# Nanobody design against an archaeal Rho termination factor-like protein

The target is a Rho termination factor-like N-terminal domain-containing protein from Archaea.

Target sequence: MEPTLSDLTVDKLKAMANERGLSGYSKMKKSEIVTLLESPPQSEPEIEKPIPPPPIDLPPPRPPIIAPEVDEDQPPMPIPPPPNLTFLRENKVPEEPEIENIWPWAQQEMWPGRKVAQMVKSAMEAARSKNIAQATVILDEVGPHLGDRTKLVYPIGALLQRIGRVQAVDRLLDVASETYPEDSNVSNARSKLRP

Starting nanobody: DVQLVESGGGSVQAGGSLRLSCAASGRTYEILAMAWFRQAPGKEREFVVAIYLLIGSTSYADSVKGRFTISVDNAKDTVYLQMNSLKPEDTAVYYCAASSFNDRSGEPYQYWGLGTQVTVSS

Computed backbone of the complex, before any changes:
């Protein structure tokens, strides 16, 4: 049986609040900290609606994704950002650049979306049920197989945050933002996870 | 390869309620999020609510918090928008949108419905 938040010491609860980036808990009673931690992350700010309206009989243009109110290791880098990257290209015709790994896990073959979706859902269900060990096992199994799907930055970051890996979230967001500076999925994930 | 069909729009008096549905079909297992947007005549389209299906989280626009509720029936790949305490300002065409996490284009939503009209009379 997994422990509930009420079963933890005040010191452990304060450490969890700190890992989530919360403040103001140092003077709180245990019950107040438990209530704070049981709340989902505060709602992210609503992202502006950028896309102009479509005609009545046409689909609308895409707006940016607005995050839900949801209240989470360093993989080796396959291509470092060295100043002399041209030495590594062998002077061949231009090719698509290799994508740097943004994930905590070293990447292997990308798994099909169906398998990834099932495993991410299972990990989140385990995390919501306070089975952090199971959530971690599932996440470690799927994590090497995410590929360059930047839309997964938000759900993976949310999962890492819910299991208490707040520093892993910060690093994921930093690396993803550096690797994909114009990717709206990454900027929206940062906005939702670090308002 | 995902199609979205909205239903449930109509006319109601202020203070009334409506329930919109958006049924998804096709490769629905890759849907990261589903959302509702709305567009009133002469105004820009605005975000209403989203639900992230993989992690179960929701986000509401401030203008609808406490009045609108999104829910999902995963067995039917359908989301519902319960709209209560409707105001004339809620009059708009409501669009369902879906985001696939397998899409790598950087676009937030790849699939859109054709919209359903909601009219709220004074």
């Amino acid at each position: 049986m997994e422990p509930t938040l009420s079963d933890l010491t005040v010191d452990k609860l304060k450490a969890m609040a700190n890992e989530r980036g919360l403040s103001g808990y140092s003077k709180m009673k245990k019950s107040e900290i438990v209530t704070l931690l049981e709340s989902p992350p505060q709602s992210e700010p609503e992202i502006e609606k950028p896309i102009p309206p479509p005609p009545i009989d046409l689909p609308p243009p895409r707006p940016p994704i607005i995050a839900p109110e949801v209240d989470e290791d360093q993989p080796p880098m396959p291509i470092p950002p060295p100043p002399n990257l041209t030495f590594l290209r062998e002077n061949k015709v231009p090719e698509e650049p290799e994508i740097e790994n943004i994930w905590p896990w070293a990447q292997q073959e990308m798994w099909p979306g169906r398998k990834v979706a099932q495993m991410v859902k299972s990990a989140m269900e385990a995390a919501r049920s306070k089975n952090i060990a199971q959530a971690t096992v599932i996440l470690d199994e799927v994590g090497p197989h995410l590929g360059d799907r930047t839309k997964l930055v938000y759900p993976i970051g949310a999962l890492l945050q819910r299991i208490g890996r707040v520093q892993a979230v910060d690093r994921l967001l930093d690396v993803a933002s550096e690797t994909y500076p114009e990717d709206s999925n990454v900027s929206n994930a940062r906005s939702k996870l670090r308002p | 390869d995902v199609q979205l069909v909205e239903s449930g729009g109509g006319s109601v008096q202020a203070g009334g309620s409506l329930r919109l549905s958006c049924a998804a079909s096709g490769r629905t297992y890759e849907i990261l999020a589903m959302a509702w947007f709305r567009q009133a005549p002469g105004k820009e389209r605005e975000f209403v609510v989203a639900i992230y299906l993989l992690i179960g989280s929701t986000s509401y626009a401030d203008s609808v918090k406490g009045r609108f509720t999104i829910s999902v029936d995963n067995a039917k790949d359908t989301v519902y928008l319960q709209m209560n305490s409707l105001k004339p300002e809620d009059t708009a065409v409501y669009y369902c949108a879906a985001s696939s996490f397998n899409d790598r284009s950087g676009e937030p939503y790849q699939y859109w419905g054709l919209g359903t009209q909601v009219t709220v009379s004074s």

Every structure and binding outcome here is a computational prediction, not a measurement.

Step 1. Checked in silico, Y52L looks like a large binder downgrade. In the starting design, Y52 in the binder's CDR2 rests against target Y154 and K192. Leucine is hydrophobic but lacks the broad ring that probably suits these neighbours. The variant cannot be placed reliably, so its contacts are unknown, and the starting design stays.

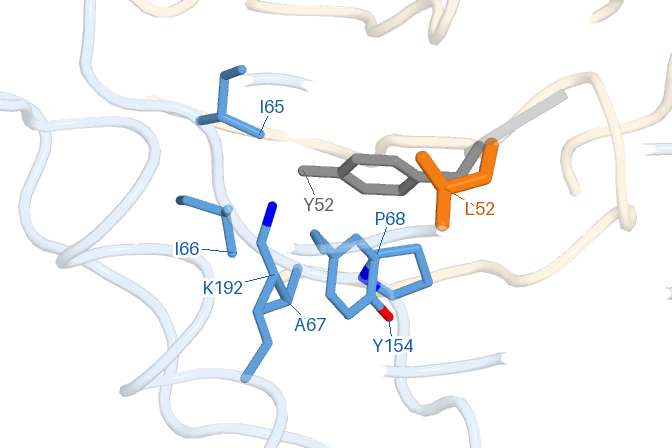
Y52L near target Y154, K192 and I65 to P68, with the old side chain in gray, the new one in orange and target residues in blue. Only one of the repeated predictions is pictured each time, with dashes for its possible hydrogen bonds; some don't hold up in repeat predictions, and the text doesn't count them.

Step 2. Y52W: a much worse predicted binder. Tryptophan keeps an aromatic ring at the position facing target Y154 and K192, yet no dependable binding arrangement emerges. Together with the leucine result, this suggests that tyrosine's particular size, or perhaps its hydroxyl, matters. The binder keeps Y52.

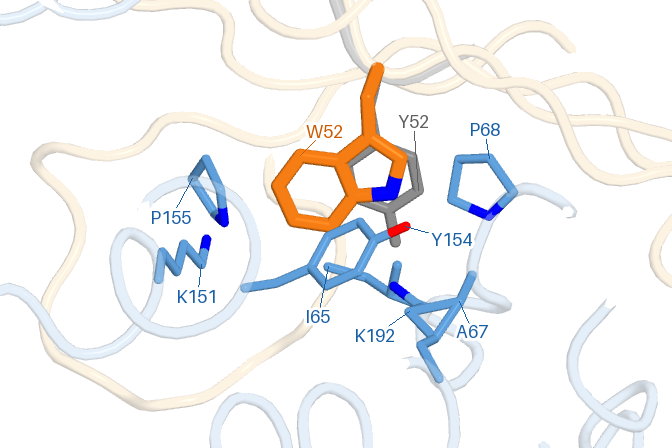
Y52W with target K151, Y154, P155 and K192.

Step 3. Predicted binding after Y29F remains comparable. Y29 in the binder's CDR1 lies against target R114, and phenylalanine does too, although the nanobody adopts a different pose. The tyrosine hydroxyl seems to add little here. The replacement is not carried forward.

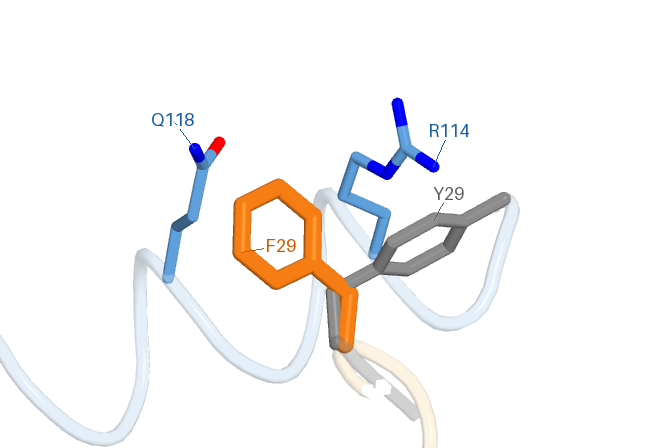
Y29F beside target R114 and Q118.

Step 4. Modelled, S99F looks like a major downgrade. S99 in the binder's CDR3 forms a hydrogen bond with target K151. A phenylalanine side chain cannot make that bond and may crowd the lysine, but the variant's placement is too uncertain to tell. The serine stays.

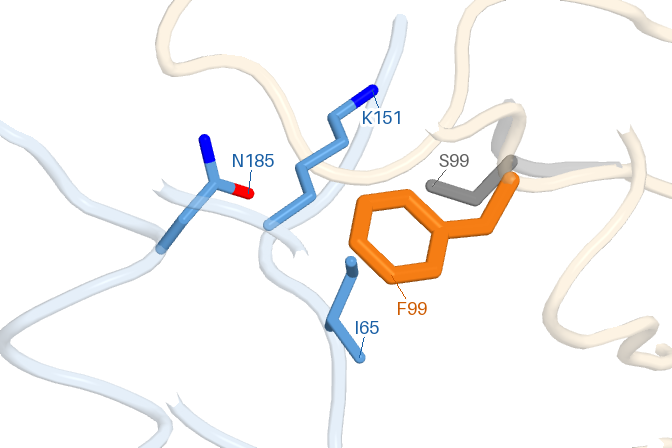
S99F with target I65, K151 and N185.

Step 5. L53W gives a worse binder by prediction. L53 in the binder's CDR2 only grazes target K121, and the larger tryptophan does no more, while the nanobody settles in a different pose. These faint contacts do not explain the loss. The replacement is dropped.

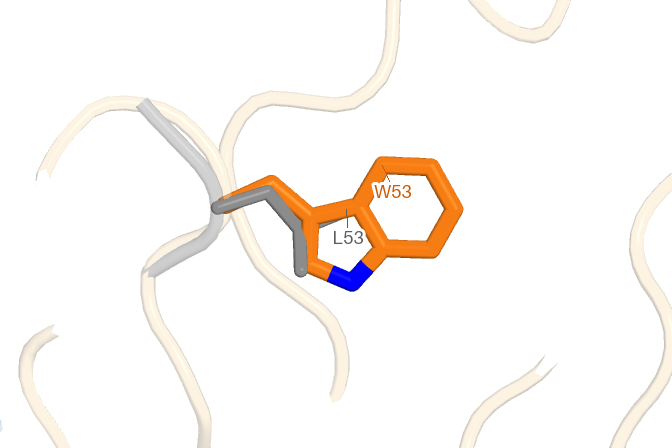
L53W, with no target residue close enough to be drawn.

Step 6. Computed binding after E107I stays about the same. E107 in the binder's CDR3 leans on target R62 and hydrogen-bonds to target K151 through its backbone. With isoleucine the pose shifts and the arginine contact goes, but the backbone bond survives, so the negative charge appears dispensable in this design. The starting design remains the best design so far.

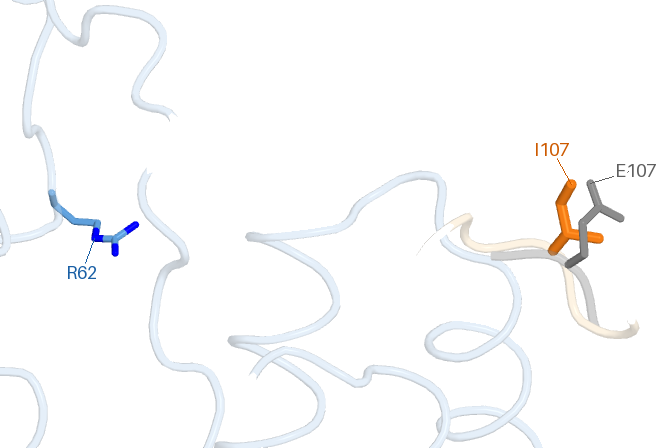
E107I beside target R62.

Step 7. In silico, S99L looks like a downgrade. Like phenylalanine, leucine removes the hydroxyl that bonds to target K151, and it too leaves the complex without a trustworthy pose. Both results suggest that a small polar residue suits the lysine's surroundings better than a bulky hydrophobic one. The binder keeps S99.

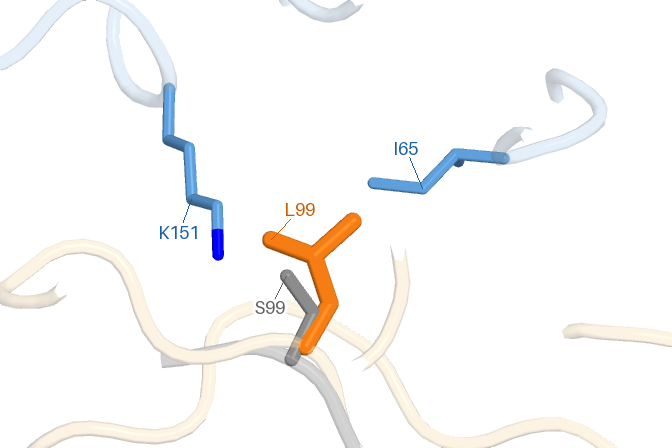
S99L near target I65 and K151.

Step 8. G106S: a better predicted binder. G106 in the binder's CDR3 makes a backbone hydrogen bond to target S184, which serine keeps while also touching target D183. The pose shifts, the backbones of binder D103 and S105 bond to target K151 and N185 respectively, and binder R104 reaches target M110. Serine is less flexible than glycine and may steady the loop against this polar patch. The variant becomes the best design so far.

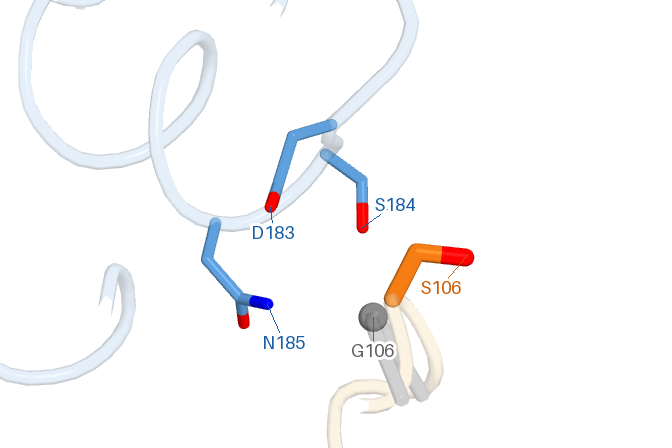
G106S with target D183, S184 and N185.

Step 9. Predicted binding after Y29Q improves. Glutamine lies against target R114 as tyrosine does, and in the shifted pose binder S106 gains a backbone hydrogen bond to target N185. Since phenylalanine makes little difference here, the position seems to need no ring, and a flexible polar side chain may let the binder settle better beside the arginine. Y29Q is carried forward with G106S.

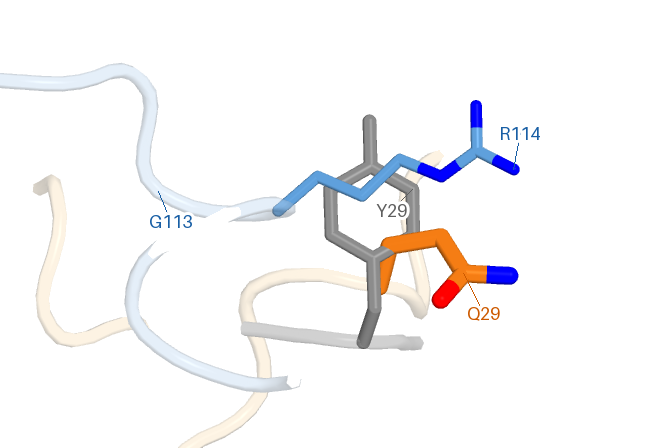
Y29Q beside target G113 and R114.

Step 10. Checked computationally, I55D looks like a severe downgrade. I55 in the binder's CDR2 nestles against target M124, Y154 and P155, with its backbone hydrogen-bonded to target R128. Aspartate ends up elsewhere in a different pose, touching target G113 and bonding to its backbone. A charge is probably too costly to bury in the original hydrophobic patch. The replacement is discarded.

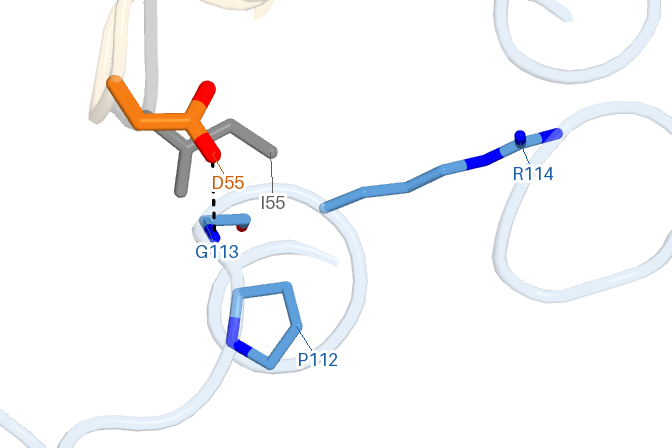
I55D with target P112, G113 and R114.

Step 11. I55A: a much worse binder in the prediction. Alanine adds no charge, but its methyl group is probably too small to cover target M124, Y154 and P155 as isoleucine does. No reliable pose is found to confirm this reading. The binder retains I55.

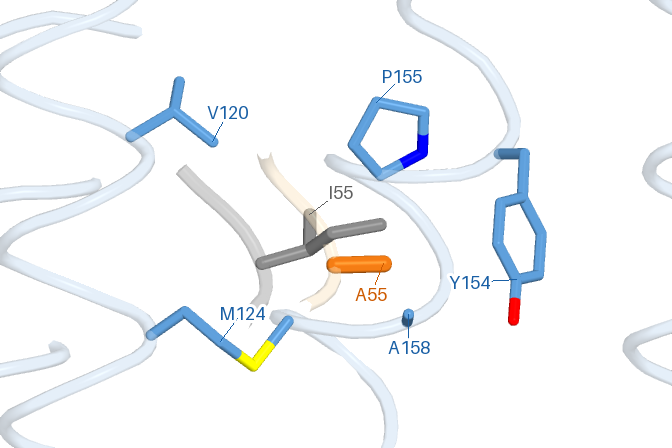
I55A with target V120, M124, Y154, P155 and A158.

Step 12. Modelled binding after Y52E deteriorates sharply. In the best design so far, binder Y52 rests on target Y154 and K192 and also hydrogen-bonds to that lysine. Glutamate touches target Y154 and P155 but loses the lysine, despite their opposite charges. As the pose shifts, binder E30 leaves target G113 and binder F101 leaves target V116. Tyrosine's shape again seems important, and it stays.

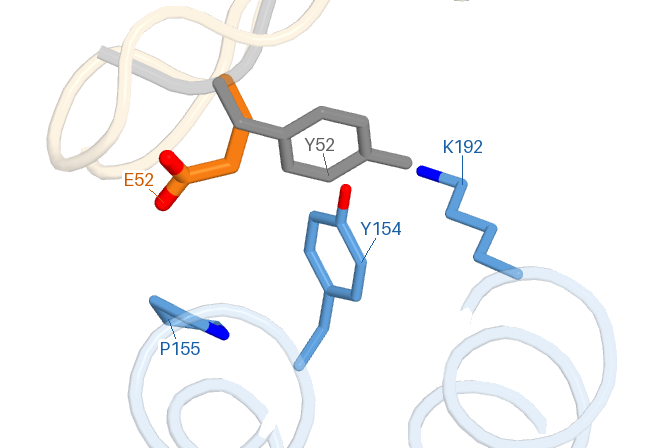
Y52E near target Y154, P155 and K192.

Step 13. In silico, I55M looks like a large downgrade. Methionine preserves the contacts with target M124 and P155 and the backbone bond to target R128, but misses target Y154. In the shifted pose, binder L32 and L54 come away from target P155. The backbone bond to target K151 from binder S100 also goes, though binder S105 and E107 form new ones. Hydrophobicity alone appears insufficient without isoleucine's branched shape, and the replacement is dropped.

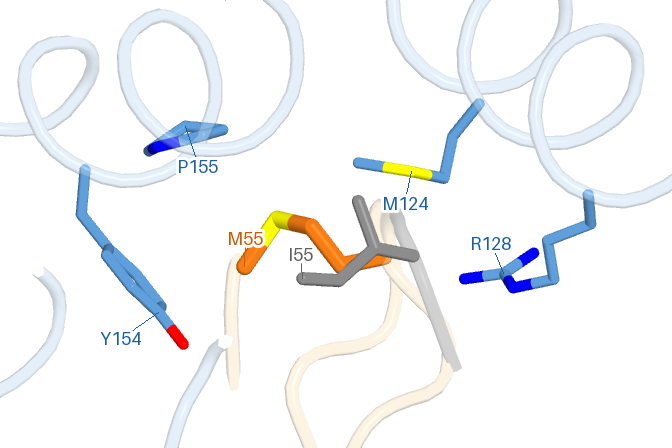
I55M with target M124, R128, Y154 and P155.

Step 14. L32D: a much better predicted binder. L32 in the binder's CDR1 sits against target K151 and P155, whereas aspartate only brushes the lysine. The pose shifts so that binder S99 and the backbone of binder P108 hydrogen-bond to target K151, and binder F101 meets target R149. Hydrogen bonds from binder Y52 to target K192 and from binder S106 to target N185 are lost. A negative charge may suit the lysine's surroundings and help CDR3 close around it, though the direct contact is too slight to explain the gain alone. L32D joins the best design so far.

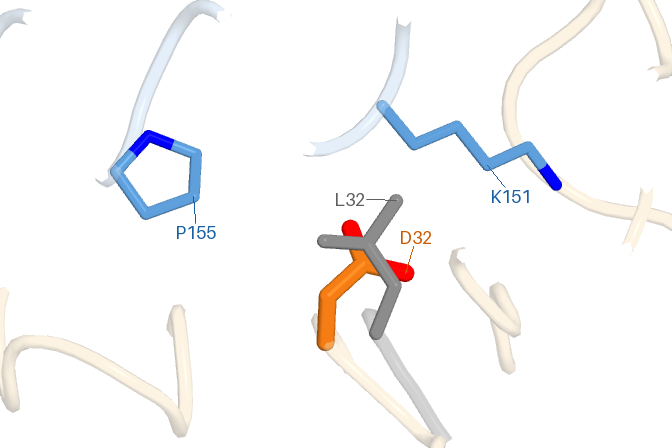
L32D beside target K151 and P155.

Step 15. Predicted binding after P108G deteriorates greatly. P108 in the binder's CDR3 makes a backbone hydrogen bond to target K151. With glycine the nanobody takes a different pose, in which this residue merely skims target P60, P61 and R62. Glycine has the same backbone carbonyl, so proline's rigidity probably matters for holding the loop in place. The proline is kept.

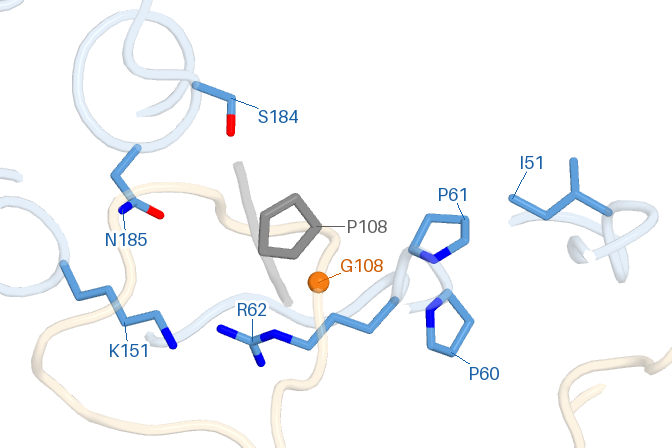
P108G with target P60, P61, R62, K151, S184 and N185.

The best design overall carries Y29Q+L32D+G106S. It is predicted to bind far better than the starting nanobody, and its interface is modelled with confidence.

Final sequence: DVQLVESGGGSVQAGGSLRLSCAASGRTQEIDAMAWFRQAPGKEREFVVAIYLLIGSTSYADSVKGRFTISVDNAKDTVYLQMNSLKPEDTAVYYCAASSFNDRSSEPYQYWGLGTQVTVSS

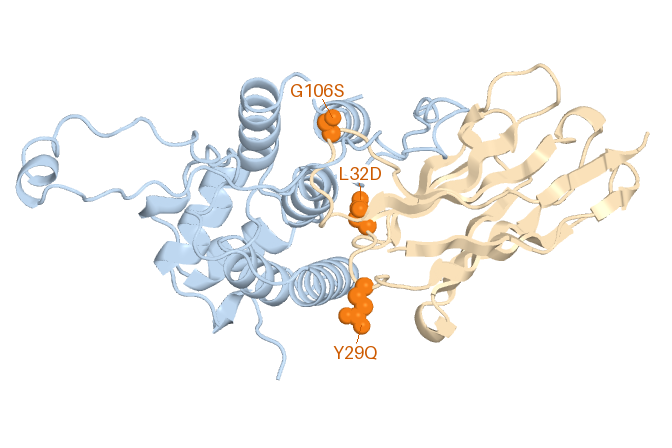
The whole final complex, with the target in pale blue, the binder in pale orange and the side chains of Y29Q+L32D+G106S as orange spheres.

The predictions favor a binder that surrounds target K151 with polar groups. Binder S99 and Q110 and the backbones of binder S100 and P108 hydrogen-bond to it, and aspartate is preferred to leucine nearby at position 32. CDR3 seems to benefit from restraint, with serine at 106 and proline at 108 each favored over glycine. At binder position 29, glutamine is the preferred partner for target R114 among those tried.

In CDR2, the predictions favor a close fit of shape: tyrosine at 52 against target Y154 and K192, and isoleucine at 55 against target M124, Y154 and P155. Binder L54 and F101 add hydrophobic contact around target A117, and binder R104 forms a salt bridge with target D148, although no step tests these positions. The changes predicted to be worth avoiding are bulky hydrophobic residues at binder position 99, tryptophan at 53, glycine at 106 or 108, and departures in size, shape or charge at 52 and 55.